# Fitting a nanobody to the helical face of a DUF2383 protein

The surface covered by this nanobody was largely helical, with a short connecting loop and leucines exposed among charged and polar side chains. It belonged to the target, a bacterial DUF2383 domain-containing protein. All structures and binding outcomes described here were predicted by computation, and none came from an assay.

Target sequence: MRGDDAAIYREIQKNAEMGIKAIETLTPKLSDDAFALQLSRQELKYSELRDKARQEMLEGRGETYQANGVSDLMLKGSIQANTLLNTSTSHIAEIMIKEENRGLTSMWKALNHFGNAGNASTELARELMDFEEESIEKLKKYL

Starting nanobody: DVQLVESGGGLVQPGGSLRLSCAASESDHNPNMKAWYRQGPGEQRELVAVIPIRGAMAYADSVKGRFTISRDNAKNMVYLLMSNLRPEDTAVYYCNRKMNFPWGQGTQVTVSS

The predicted pose of the binder on its target:
Amino acid sequence: MRGDDAAIYREIQKNAEMGIKAIETLTPKLSDDAFALQLSRQELKYSELRDKARQEMLEGRGETYQANGVSDLMLKGSIQANTLLNTSTSHIAEIMIKEENRGLTSMWKALNHFGNAGNASTELARELMDFEEESIEKLKKYL
Amino acid sequence: DVQLVESGGGLVQPGGSLRLSCAASESDHNPNMKAWYRQGPGEQRELVAVIPIRGAMAYADSVKGRFTISRDNAKNMVYLLMSNLRPEDTAVYYCNRKMNFPWGQGTQVTVSS
Repeated sequence: MRGDDAAIYREIQKNAEMGIKAIETLTPKLSDDAFALQLSRQELKYSELRDKARQEMLEGRGETYQANGVSDLMLKGSIQANTLLNTSTSHIAEIMIKEENRGLTSMWKALNHFGNAGNASTELARELMDFEEESIEKLKKYL
Repeated sequence: DVQLVESGGGLVQPGGSLRLSCAASESDHNPNMKAWYRQGPGEQRELVAVIPIRGAMAYADSVKGRFTISRDNAKNMVYLLMSNLRPEDTAVYYCNRKMNFPWGQGTQVTVSS
């Protein structure tokens, strides 16, 4: 597997795992049933994208993304701080939209930096980005 | 960490009913939110129902009105009551709380004439 392909798959895995962590940190705070269904579907999709990227890395003998404990704590801590006094559906949707926009930005930066990546890795990256864009559109109705 | 164990599947005729059960492993003290998923033959896993700690239960459109998710806190159990079953409900059913945990074996539901 090319080095650029491995880097793209690692970024996909990282992006998806941060999405999962954000949703799991927000889950105990949810009070709207349609919103809970929406976020649960997003979490399932993130897990599928993570698993596809992991499988490609393992088959290509590349190093998988290892969760950074400091990054995970910072994400969880930021969400906990932002929801300390406000757990409204609108506010939680805003937090999730911001997280997904961060994921889009991070994925674009990786695609620009690793320009020699092949079609398989870049197509999976595009699938993740399309999912995040679609999710943001669905989340807007809860603002 | 924590595993959830599915049971209650079986073979049933169309229009029939089944109740699936989701039991926590002996170490699950955190009943935040449970969900049921299913995976049909050759299909990807899909969300069926969620029961949050707060708020109402929510269902996928394909099962709304036919399936009921419920919780028994005294027994640390989550259930999925399936009524008016159809052949397209044939799948392995899973419950899960966190996507970082491995999926269990699931419980097979087969709806066959």

Residues are numbered sequentially along each chain, not by an antibody scheme.

In the starting model, the binder's framework residues Tyr37 and Trp103 rested on target Leu44, while binder Leu47 lay against target Leu37, Ser40 and Arg41. All three binding loops (CDR1, CDR2 and CDR3) also reached the target. Each variant was made from the running best, initially this design, and compared with it.

## CDR2 and CDR3 around the framework contact

The edit Val50 to Thr, in CDR2, ranked far lower. Valine had only grazed target Ala36, Leu37 and Ser40, and with threonine the binder could not be placed confidently. Threonine has nearly the same shape but replaces a methyl group with a hydroxyl, so nonpolar character may have mattered despite the light contact.

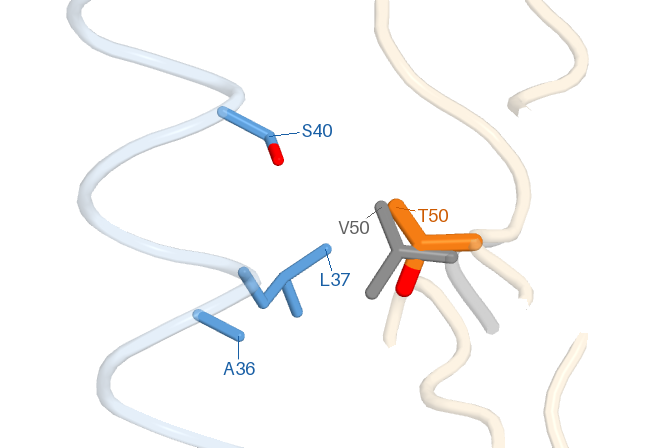
Binder Val50 to Thr is shown near target Ala36, Leu37 and Ser40, with the old side chain gray, the new one orange and target residues blue. These views use one predicted model apiece and draw its polar contacts as dashes; the description keeps to bonds found in a majority of the models.

Changing Arg54 to Trp, also in CDR2, gave a variant that ranked far worse. Arginine had leaned on target Lys29 and donated a hydrogen bond to its backbone. The variant had no reliable pose, perhaps because a rigid indole could not reproduce the reach of a long, flexible donor.

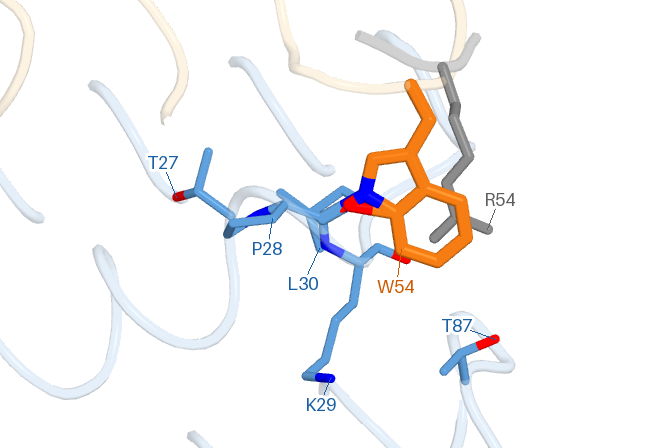
Binder Arg54 to Trp is shown with target Thr27, Pro28, Lys29 and Leu30.

In CDR3, Asn100 to Met ranked far below the starting design. Asparagine had made only glancing contact with target Glu24 and Arg50, and the methionine variant's placement was uncertain. Such faint contacts did not explain so large a loss.

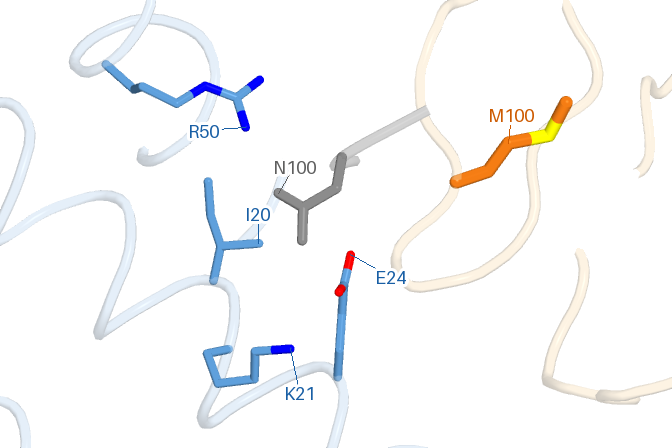
Binder Asn100 to Met is overlaid on the earlier pose, near target Glu24 and Arg50.

With Ala58 to Lys in CDR2, the design ranked much lower. Alanine had fitted against target Asp33 and Leu37. Lysine could in principle pair with the aspartate, but no dependable pose emerged, and its length may have been hard to accommodate.

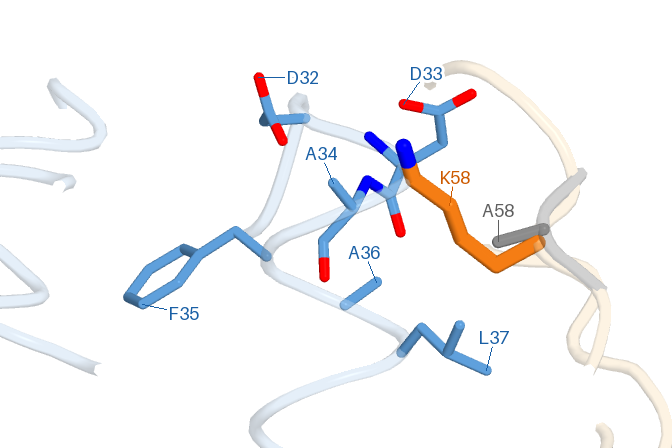
Binder Ala58 to Lys is overlaid on the earlier pose, beside target Asp33 and Leu37.

## CDR1 and CDR3 along the helical face

The next variant combined Met33 to Asn in CDR1 with Lys98 to Leu in CDR3, and it ranked far higher. Previously, methionine had rested on target Thr27 and lysine on target Glu24. Now the pose shifted: binder Asn33 formed a hydrogen bond to the backbone of target Asp33, and binder Leu98 settled against target Leu37 and Ser40.

The move took binder Ala58 off target Asp33, and binder Met99 lost its backbone hydrogen bond to target Glu24 and its contact with target Glu43. The new polar anchor and leucine-to-leucine packing plausibly outweighed these losses, although neither edit was tested alone. Both were carried forward in the running best.

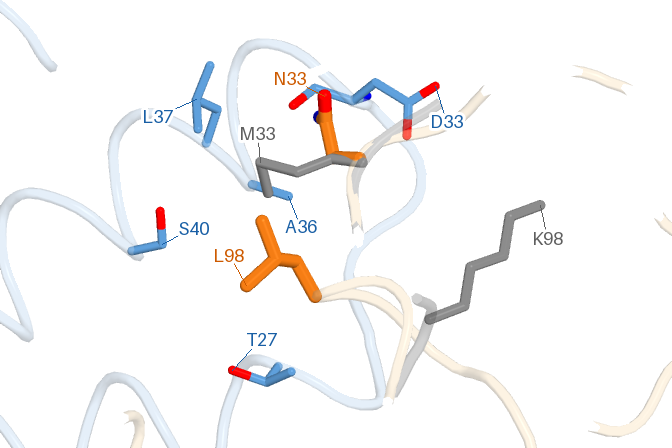
Binder Met33 to Asn and Lys98 to Leu are shown near target Thr27, Asp33, Leu37 and Ser40, with the old binder overlaid on the new pose.

## The Leu37 patch and the neighboring target loop

Pro52 to Phe, in CDR2, ranked far worse than this new running best. Proline had sat against target Leu37, whereas the variant lacked a trustworthy pose. Both residues are nonpolar, so the added bulk or the loss of proline's backbone restraint may have been responsible.

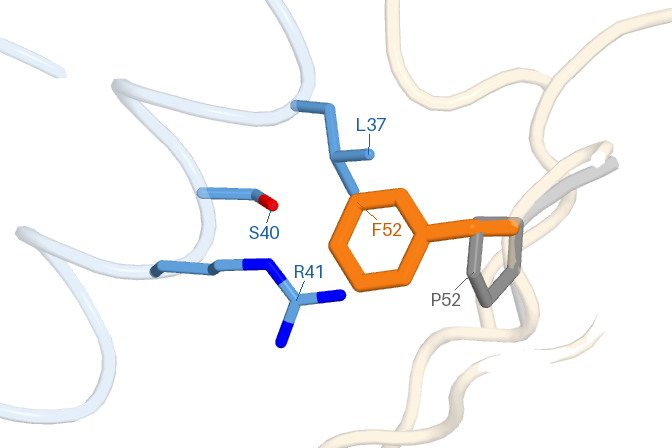
Binder Pro52 to Phe is overlaid on the earlier pose, with target Leu37, Ser40 and Arg41.

The CDR3 pair Leu98 to Gly and Asn100 to Ser ranked far lower. Leucine had covered target Leu37 and Ser40, and asparagine had lain against target Pro28. No convincing pose remained. Glycine removes a packing side chain and loosens the backbone, a plausible cause that could not be separated from the effect of serine.

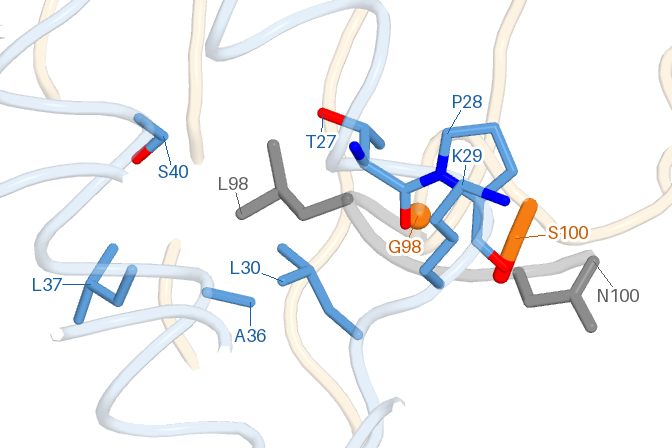
Binder Leu98 to Gly and Asn100 to Ser are overlaid on the earlier pose, near target Pro28, Leu37 and Ser40.

Combining Asn33 to Glu with Ala58 to Tyr produced a much worse ranking. Binder Asn33 had bonded to the backbone of target Asp33, while binder Ala58 had only brushed target Arg41 and Leu44. The variant's pose was uncertain. Glutamate may have been repelled by the target aspartate, but the bulky tyrosine could also have contributed.

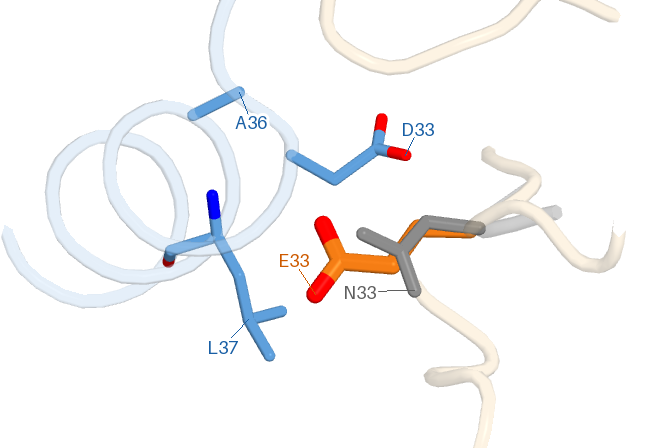
Binder Asn33 to Glu is overlaid on the earlier pose, beside target Asp33, Ala36 and Leu37.

When Ala58 to Tyr was paired instead with Asn100 to Leu, the variant again ranked far lower. The edits replaced a small residue near target Arg41 and Leu44 and a polar one on target Pro28, leaving no reliable placement. Tyrosine was common to both variants, which made it a suspect without isolating its effect.

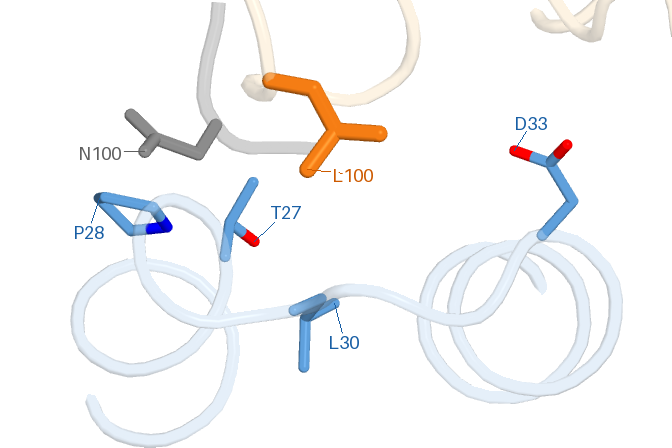
Binder Asn100 to Leu is overlaid on the earlier pose, near target Thr27, Pro28 and Leu30.

On its own, Asn100 to Trp ranked far worse. Asparagine's contact with target Pro28 disappeared, and tryptophan found no lasting partner on the target. Aromatic rings often stack well on proline, but this position appeared to suit a compact amide better.

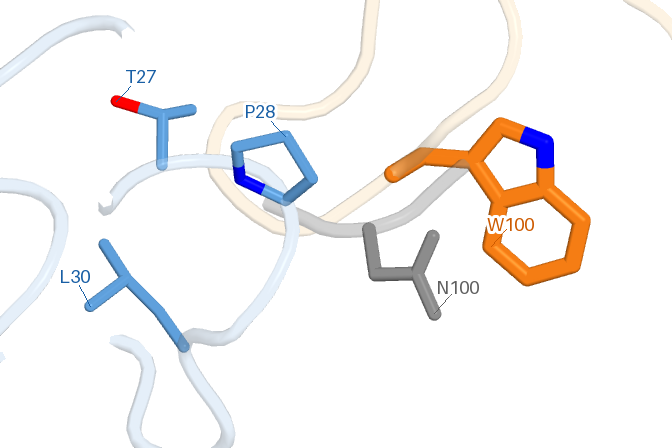
Binder Asn100 to Trp is shown with target Thr27, Pro28 and Leu30.

Back in CDR2, Val50 to Tyr ranked much lower. Valine had skimmed target Leu37, Ser40 and Leu44, and the tyrosine variant could not be positioned with confidence. Together with the earlier threonine result, this suggested a preference for a side chain that was both small and nonpolar.

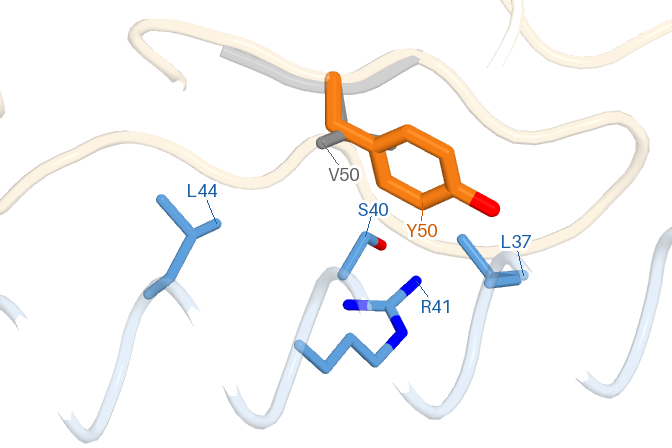
Binder Val50 to Tyr is overlaid on the earlier pose, near target Leu37, Ser40 and Leu44.

The CDR3 edit Met99 to Arg ranked higher. Methionine had lain against target Leu30, Ser31 and Asp33. Arginine kept the Leu30 and Ser31 contacts and formed a salt bridge with Asp33, while the backbones of binder Asn100 and target Thr27 gained a hydrogen bond. Arginine's long stem probably preserved the packing while its charged tip complemented the aspartate. This edit joined the running best.

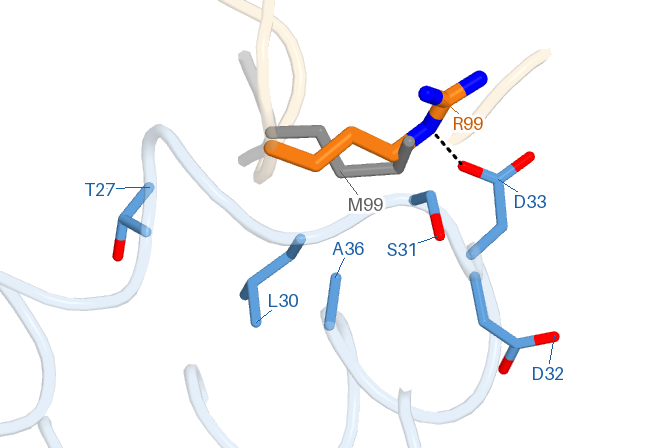
Binder Met99 to Arg is shown with target Thr27, Leu30, Ser31 and Asp33.

## CDR2 beside target Arg41

Together, Pro52 to Phe and Ala56 to Trp ranked far lower. Proline had contacted target Leu37, and alanine's backbone had formed a hydrogen bond to target Arg41. The binder adopted another pose, with phenylalanine on target Ala36 and tryptophan on target Asp33 and Leu37. These new contacts apparently did not compensate for the rearrangement.

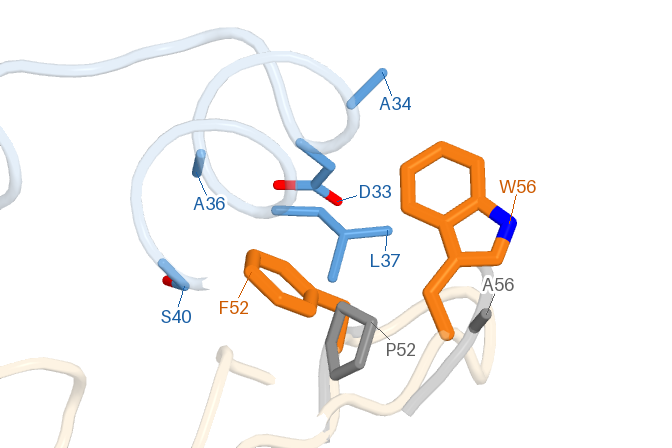
Binder Pro52 to Phe and Ala56 to Trp are shown near target Asp33, Ala36 and Leu37, with the old binder overlaid on the new pose.

Ala56 to Trp alone ranked worse, though by less than the pair. The backbone hydrogen bond to target Arg41 survived, and the larger side chain added no new interaction. The contacts therefore left the decline unexplained.

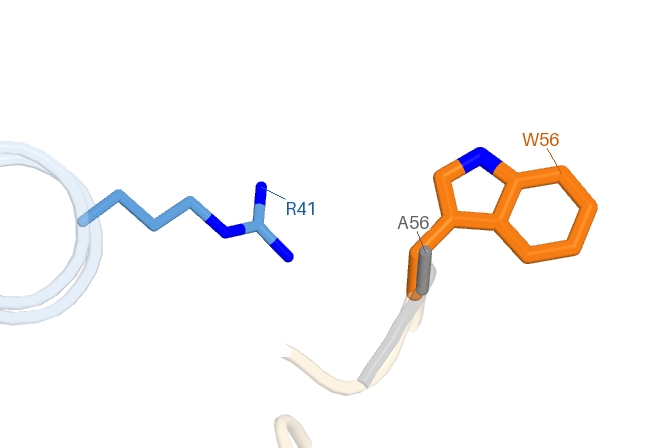
Binder Ala56 to Trp is shown beside target Arg41.

A variant carrying Ala56 to Trp and Ala58 to Val ranked far worse. Valine pressed on target Leu44 where alanine had only grazed it, and binder Arg99 gained packing against target Asp33. However, the backbone hydrogen bonds from binder position 56 to target Arg41 and from binder Asn100 to target Thr27 were lost. Compared with tryptophan alone, adding valine deepened the loss, perhaps by nudging those partners apart.

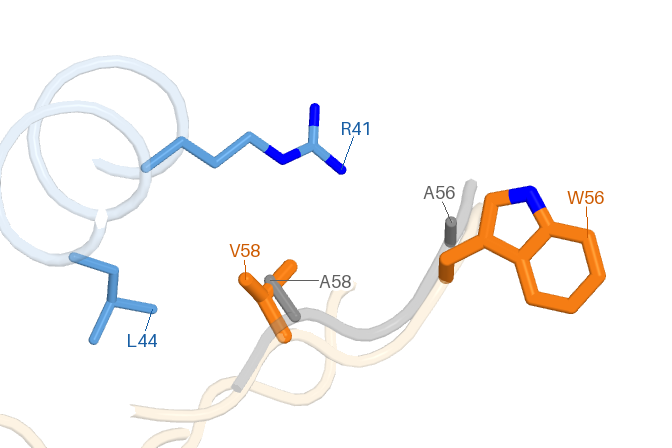
Binder Ala56 to Trp and Ala58 to Val are shown with target Arg41 and Leu44.

## The interface as a whole

The best design overall carried Met33 to Asn, Lys98 to Leu and Met99 to Arg. It ranked far higher than the start, and its interface was predicted with confidence.

Final nanobody: DVQLVESGGGLVQPGGSLRLSCAASESDHNPNNKAWYRQGPGEQRELVAVIPIRGAMAYADSVKGRFTISRDNAKNMVYLLMSNLRPEDTAVYYCNRLRNFPWGQGTQVTVSS

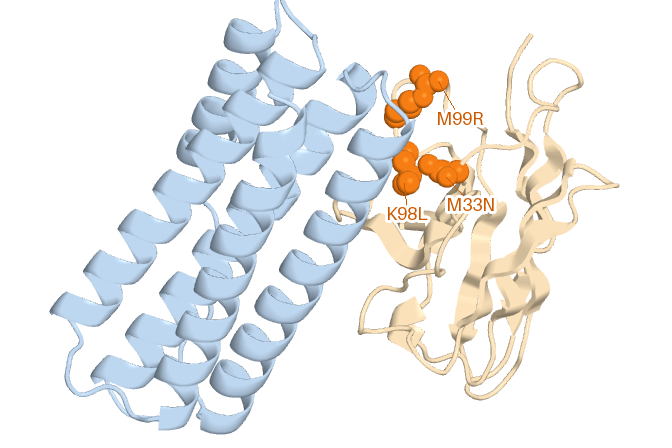
The final complex is shown with the target pale blue, the binder pale orange and the side chains that differ from the start as orange spheres.

The predictions favored a binder that covered the target's helical leucines and met the region around target Asp33 with polar partners. At binder position 33, this meant a neutral amide bonded to the target backbone, together with a nonpolar leucine at 98 over target Ala36, Leu37 and Ser40. At binder position 99, they favored a long, positive side chain able to lie along the target loop and pair with its neighboring Asp33.

The unedited framework completed the modelled interface. Binder Leu47 covered target Ser40, Glu43 and Leu44, and binder Glu46 formed a salt bridge with target Arg50. Binder Asp61 lay near the like-charged target Glu48, a possible liability that went untested.

Elsewhere on the binder, the predictions favored keeping Asn100 and the compact CDR2 residues Val50, Pro52, Ala56 and Ala58. They disfavored bulky replacements at these sites, a polar residue at 50, and extra packing gained at the expense of the binder's backbone hydrogen bonds to target Thr27 and Arg41.